# Fitting a minibinder to a LuxR family regulator

The surface this binder covers is a mostly helical patch on a LuxR family transcriptional regulator from Chitinophagaceae. It is rich in lysines and also presents histidine, glutamine and tyrosine side chains. Such residues offer two kinds of contact: their polar groups can form hydrogen bonds or salt bridges, while their rings and carbon stems give nonpolar partners something to rest against.

Target sequence: MQTTATNRIETSLSSLSPREVEILYWIAEGKGSKEIAATLHLSVHTVQKHTKNIYRKLDVHNKIEALNKTKWLIASLYRNRN

Starting minibinder, 75 residues: SPLAKLPPKIARAISYTIRRGAIGGPDDAAFGLLDFLDENASKLSPEQQKSVEAVFDRLADEDIDGALALVRELA

In silico complex, binder last:
């Protein structure tokens, strides 16, 4: 059980606003800023503002790092259930 | 479709910001422009803000040259 790593990720996610959580979900699904904006009925500017804040709060610098951190979280949570 | 012109000083600062950020890629250019707007949004009318939104759209397409060309056109 990876309690320390899981706690850091859960703490980071709990600092996100509901809108940031929605945007993070679509980033993790591999959508680009234009697709996310269309999906959520936001401007691209607004999506990129949220993305910048999400990356700062997750301590990542780009989409690839965000996807990698998201994959790790999903895999960790799945293994901890068993 | 007619986008509002940008004050020339603002247009030059936006172009500089995009060129600096583009060294790190389109995301860095967009993030730099966000910082510029945080500092300068009160200097722009709602119509001028729509013009900057069009610049963000070009950066979201990873079209740095198109973003810079649009800023130059709107100057």
């Amino acid at each position: 059980m990876q309690t320390t790593a899981t706690n850091r990720i859960e703490t980071s996610l709990s600092s996100l606003s509901p809108r940031e959580v929605e945007i993070l979900y679509w980033i993790a699904e591999g959508k680009g800023s234009k697709e996310i904006a269309a999906t959520l009925h936001l401007s691209v500017h607004t999506v990129q503002k949220h993305t910048k804040n999400i990356y700062r709060k997750l301590d990542v610098h780009n989409k690839i790092e965000a996807l990698n951190k998201t994959k790790w979280l999903i895999a960790s949570l799945y293994r901890n259930r068993n | 479709s007619p986008l509002a012109k940008l004050p020339p000083k603002i247009a030059r600062a936006i172009s500089y910001t995009i060129r600096r950020g583009a060294i790190g890629g389109p995301d860095d250019a967009a993030f730099g422009l966000l910082d510029f707007l945080d500092e300068n949004a009160s200097k722009l009318s709602p119509e001028q803000q729509k013009s900057v939104e069009a610049v963000f759209d070009r950066l979201a397409d990873e079209d740095i040259d198109g973003a810079l060309a649009l800023v130059r056109e709107l100057a």

The binder meets this patch with its second and third helices. From helix 2, Phe31 lies against the target's Lys52 and Tyr55, Leu34 covers His45, Gln48 and Lys49, and Asp35 forms a salt bridge with Lys52. From helix 3, Glu53 and Phe56 rest on the target's His45, while Asp61 pairs with its Lys34.

All structures and binding outcomes here are computational estimates, and none has been measured. Each variant is built on and compared with the parent sequence, meaning the best design up to that point.

## Helix 2, facing the target from His45 to Tyr55

Predicted binding after Leu37→Glu is far better than that of the parent sequence. The original leucine, on helix 2, only grazes the target's His45, whereas glutamate forms a hydrogen bond with it. A carboxylate is a natural acceptor for a histidine ring NH, which may explain part of the gain. The binder's Phe56 also acquires packing and a backbone hydrogen bond with the target's Gln48. Glu37 is carried forward.

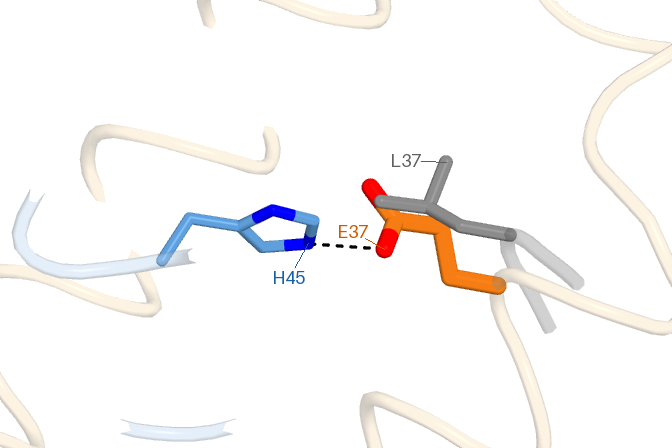
Leu37→Glu beside the target's His45, with the old side chain in gray, the new one in orange and the target residue in blue. Each close-up shows one of several predicted models, with close polar atoms joined by dashes; some don't hold up in repeat predictions, and the text doesn't count them.

There is reason to expect that Leu34→Ile together with Asp57→Phe makes binding much weaker. In the parent, Leu34 nestles among the target's His45, Gln48, Lys49 and Lys52, while Asp57, on helix 3, skims the target's Lys34 and Val44. The variant cannot be placed reliably on the target. Isoleucine branches closer to the backbone and may fit poorly, but replacing a small acid with a large ring could also be responsible.

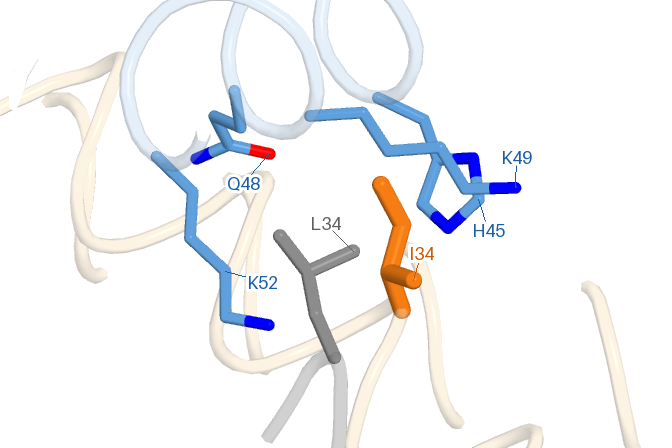
Leu34→Ile, with the variant overlaid on the parent's pose, among the target's His45, Gln48, Lys49 and Lys52.

By the model's reckoning, the Phe31→Tyr variant is a weaker binder than the parent sequence. Either ring reaches from helix 2 to lie against the target's Thr51, Lys52 and Tyr55, so the contacts do not explain the difference. One possibility is that the added hydroxyl gives up water without finding a new partner. Phe31 stays.

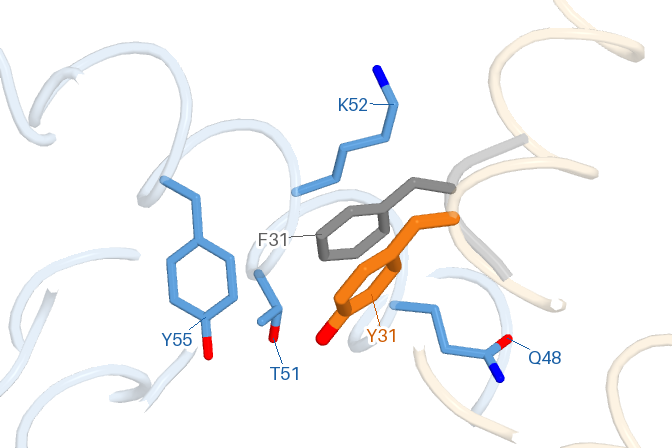
Phe31→Tyr with the target's Gln48, Thr51, Lys52 and Tyr55.

After Glu37→Ser, the computed affinity for the target is much lower. The parent's glutamate hydrogen-bonds to the target's His45, but with serine no dependable bound arrangement emerges. Serine can form hydrogen bonds too, so polarity alone seems insufficient here. The reach of glutamate, its charge or both probably matter.

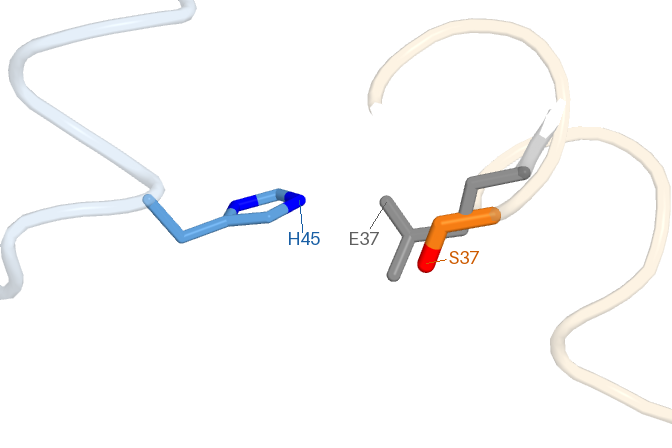
Glu37→Ser next to the target's His45.

The variant combining Leu34→Phe and Asp57→Phe is predicted to bind far less avidly than the parent sequence. Its position on the target is uncertain, leaving no new contacts to interpret. A rigid ring may be too bulky for the space Leu34 fills between the target's His45 and Lys52. However, this variant shares Asp57→Phe with the isoleucine version, and that mutation could account for both results. The parent keeps Leu34 and Asp57.

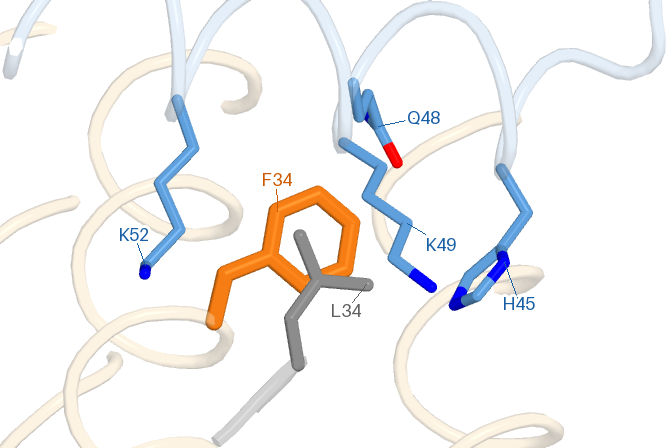
Leu34→Phe among the target's His45, Gln48, Lys49 and Lys52.

## Around the target's His45 and Gln48

Modelled binding after Glu53→Phe is better than that of the parent sequence. Although Glu53 on helix 3 touches the target's His45 in the starting design, it has no consistent contact in the current parent. Phenylalanine settles against that histidine, plausibly because a broad nonpolar side chain complements the flat ring better than a flexible acid does. Phe53 joins Glu37 in the parent.

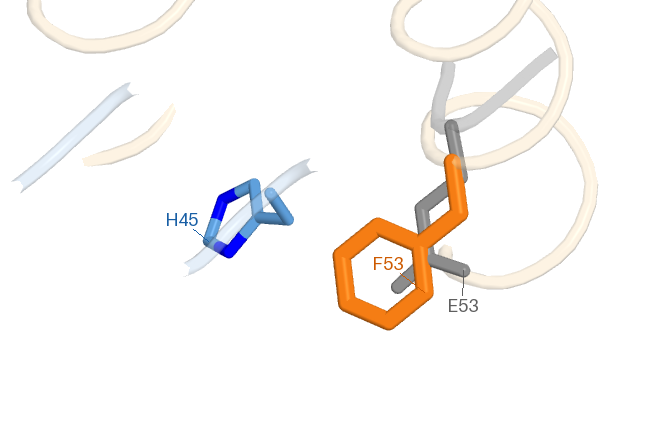
Glu53→Phe beside the target's His45.

Leu59→Ile and Ala60→Asn together are expected to make binding much weaker. Both original helix 3 residues brush the target's Gln48, and Ala60 also lies near its Ser33, Lys34 and Val44. Ile59 makes no lasting contact, while Asn60 leans on Val44 and hydrogen-bonds to Gln48. The binder's Asp38 also gains a salt bridge to the target's Lys52.

Against these gains, Glu37 stops packing against the target's His45, and Phe56 loses both its packing and its backbone hydrogen bond with Gln48. The new contacts appear to displace more valuable ones, though neither mutation can be singled out. Both are dropped.

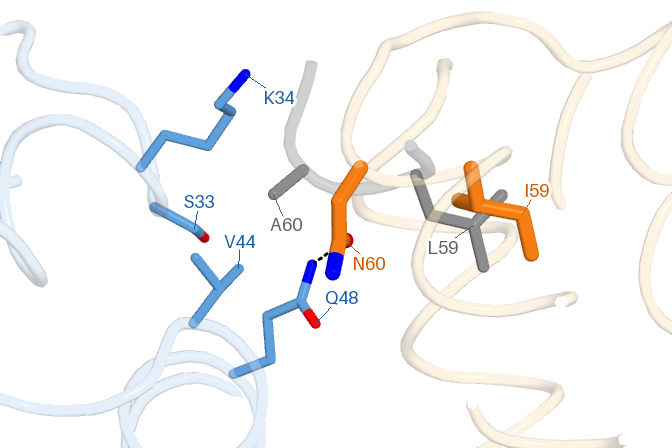
Ala60→Asn and Leu59→Ile with the target's Ser33, Lys34, Val44 and Gln48.

The model makes the Phe56→Lys variant a far weaker binder than the parent sequence. Phenylalanine on helix 3 covers the target's His45 and Gln48. Lysine keeps the backbone hydrogen bond to Gln48 and adds a hydrogen bond to His45, but gives up the packing. The binder's Leu34 and Glu37 also lose their hold on His45, suggesting that the ring helps organize its neighbors around the histidine.

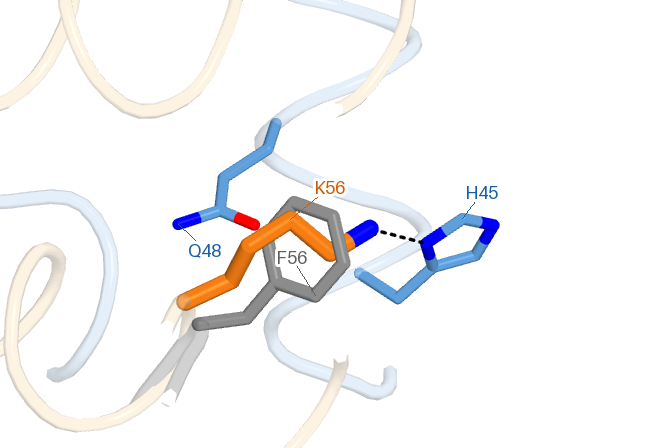
Phe56→Lys facing the target's His45 and Gln48.

After Ala30→Ser, the predicted affinity is lower. The alanine methyl on helix 2 rests against the target's Gln48, and serine replaces that contact with a hydrogen bond. Because both polar groups can already bond to water, pairing them may earn too little to repay the lost nonpolar contact. The parent is unchanged.

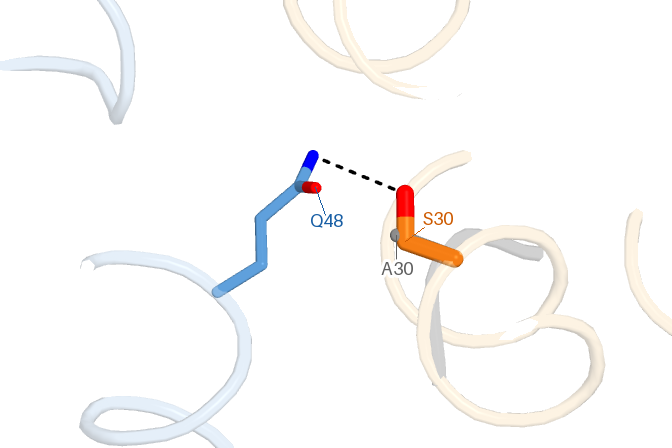
Ala30→Ser beside the target's Gln48.

## The patch at the target's Thr51, Lys52 and Tyr55

The variant carrying Phe31→Leu and Asp61→Glu is expected to bind far less avidly than the parent sequence. Leucine still meets the target's Lys52 and Tyr55 but no longer reaches Thr51. On helix 3, Glu61 retains only a glancing contact with the target's Lys34, where aspartate has packing and a salt bridge. Preserving a charge therefore need not preserve its pairing. Elsewhere, the binder's Asp38 gains a salt bridge to Lys52, and its Glu37 loses packing against His45. Either mutation could contribute to the decline.

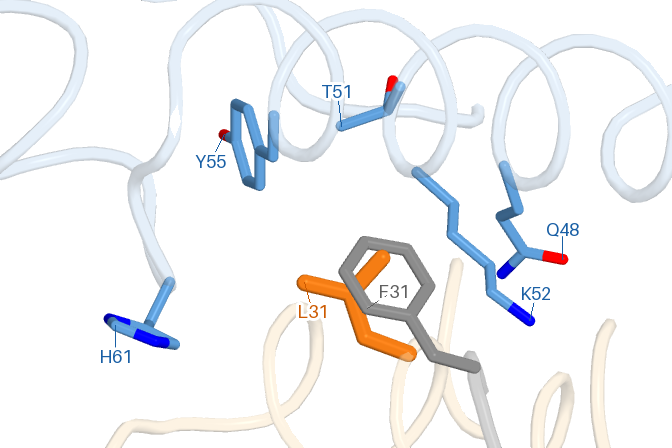
Phe31→Leu with the target's Gln48, Thr51, Lys52, Tyr55 and His61.

Computed binding after Phe31→Met is worse than that of the parent sequence. Like leucine, methionine keeps the target's Lys52 and Tyr55 and loses Thr51. Since tyrosine keeps Thr51 and also fares worse, that contact cannot be the whole explanation. The site seems to prefer a side chain that is both flat and wholly nonpolar.

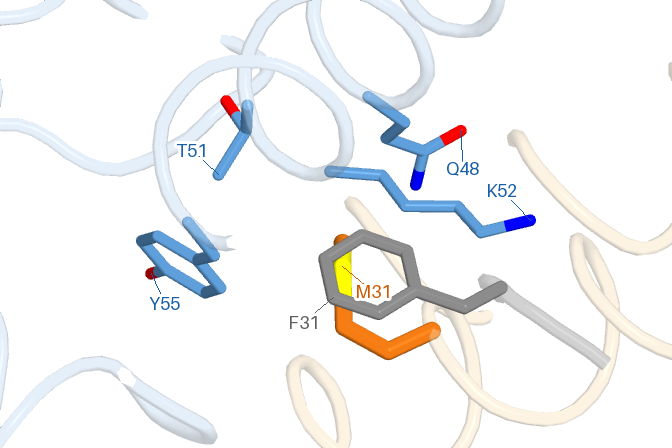
Phe31→Met with the target's Gln48, Thr51, Lys52 and Tyr55.

There is reason to expect that Phe31→Leu with Leu34→Trp weakens binding greatly. In the parent, these helix 2 neighbors together cover the target's His45, Gln48, Lys49, Thr51, Lys52 and Tyr55. The variant yields no trustworthy complex. Shrinking one side chain while enlarging the next may spoil the shape of this face, but their separate effects are unknown. Neither is kept.

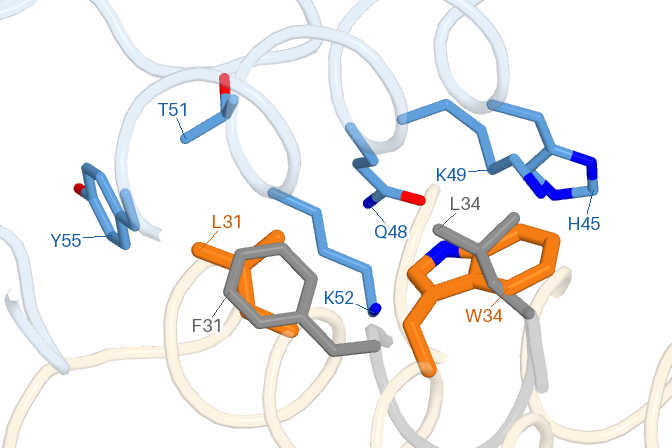
Phe31→Leu and Leu34→Trp with the target's His45, Gln48, Lys49, Thr51, Lys52 and Tyr55.

## Where helices 2 and 3 share the target

By the model's reckoning, the variant with Glu37→Asp and Leu59→Phe is a much weaker binder than the parent sequence. The parent's Glu37 lies against the target's His45 and hydrogen-bonds to it, while Leu59 just reaches Gln48. How the variant would sit is unresolved. Aspartate, one carbon shorter, may fall short of the histidine, or the new ring may crowd its surroundings.

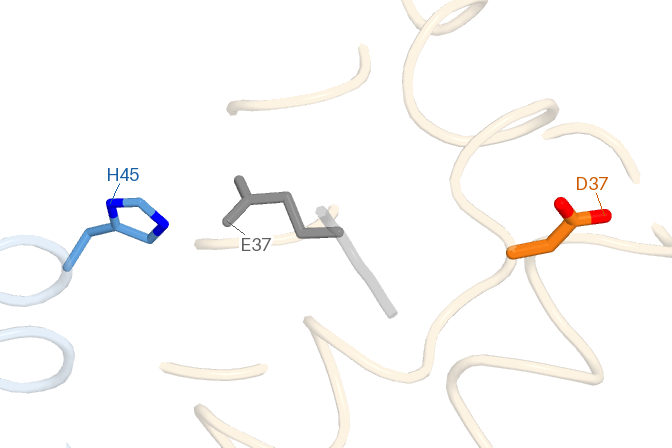
Glu37→Asp near the target's His45, with the variant superimposed on the parent's pose.

After Ala30→Val and Phe53→Leu, the predicted affinity is higher. Valine rests on the target's Gln48 as alanine does, and leucine takes over the contact with His45. The binder's Leu34 and Glu37 actually lose packing against that histidine, although the Glu37 hydrogen bond remains. The contacts thus offer no clear explanation, and neither mutation can take the credit alone. Both enter the parent sequence.

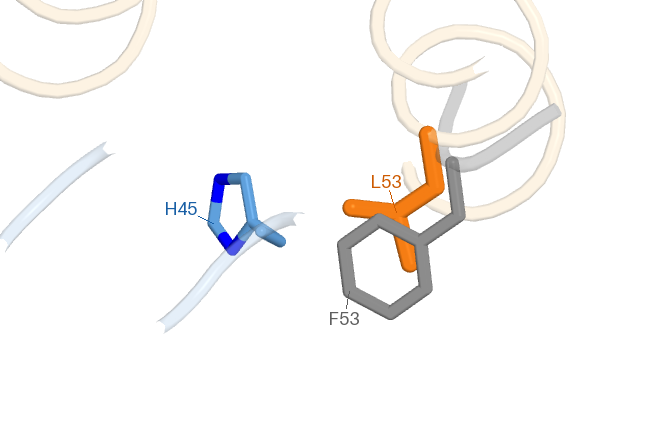
Phe53→Leu beside the target's His45.

The Phe56→Glu variant is predicted to bind less avidly than this new parent. Glutamate still lies against the target's His45 and adds a hydrogen bond to it, and the binder's Asp38 gains a salt bridge to Lys49. However, the packing and backbone hydrogen bond with the target's Gln48 disappear. With either charge disfavored at position 56, the likely advantage of phenylalanine is its ability to cover His45 and Gln48 at once.

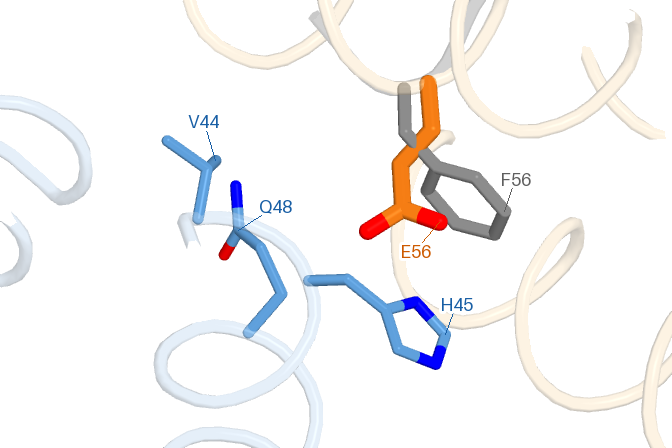
Phe56→Glu with the target's Val44, His45 and Gln48.

Modelled binding after Phe56→Glu with Ala60→Gly is worse than that of the parent sequence. Glu56 again engages the target's His45 and lets go of Gln48, and this time the binder's Glu37 loses its hydrogen bond to the histidine. Ala60 now rests on the target's Lys34 in the parent, whereas glycine, lacking the methyl, only skims Ser33, Lys34, Val44 and Gln48. Glycine does not rescue the glutamate mutation, and neither is retained.

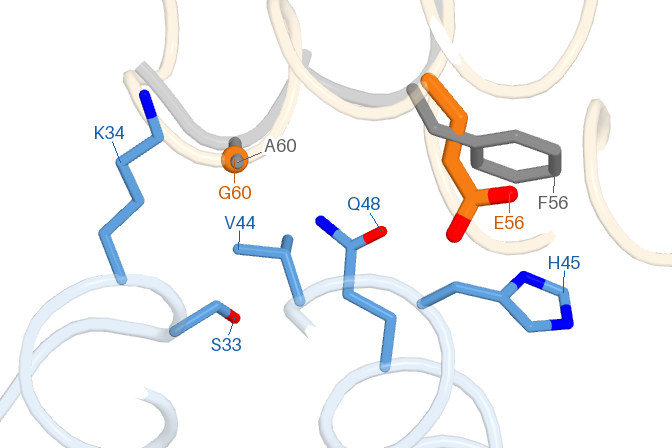
Phe56→Glu and Ala60→Gly with the target's Ser33, Lys34, Val44, His45 and Gln48.

## The whole interface

The best design overall carries Ala30→Val, Leu37→Glu and Glu53→Leu, the last reached by way of phenylalanine. It is predicted to bind far better than the starting design, and its interface is modelled with confidence.

Final sequence: SPLAKLPPKIARAISYTIRRGAIGGPDDAVFGLLDFEDENASKLSPEQQKSVLAVFDRLADEDIDGALALVRELA

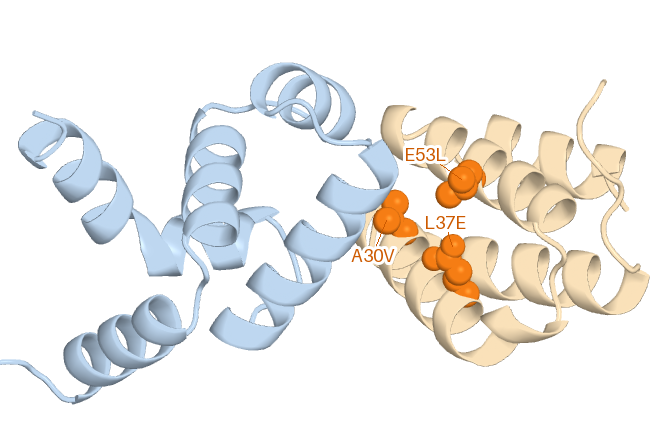
The final complex, with the target in pale blue, the binder in pale orange and the side chains that differ from the start as orange spheres.

The predictions favor a binder that gives the target's His45 both a polar partner and nonpolar cover: glutamate at position 37, leucine or phenylalanine at 53, and phenylalanine at 56. Phe56 also holds the target's Gln48 through packing and a backbone hydrogen bond, accompanied by a small nonpolar residue at position 30. Along helix 2, phenylalanine is the preferred residue at 31, against the target's Thr51, Lys52 and Tyr55. Leucine at 34 also appears worth keeping, although its replacements all come paired with other mutations.

Aspartates surround this core in the final model. The binder's Asp27 hydrogen-bonds to the target's Tyr55, Asp35 pairs with Lys52, and Asp57 and Asp61 form salt bridges with the target's Lys34, against which Ala60 rests. No variant isolates their individual contributions.

The predictions argue against a short side chain at 37, a charge at 56, serine at 30, and tyrosine or methionine at 31. Above all, they disfavor trading established packing around the target's His45 and Gln48 for a new hydrogen bond.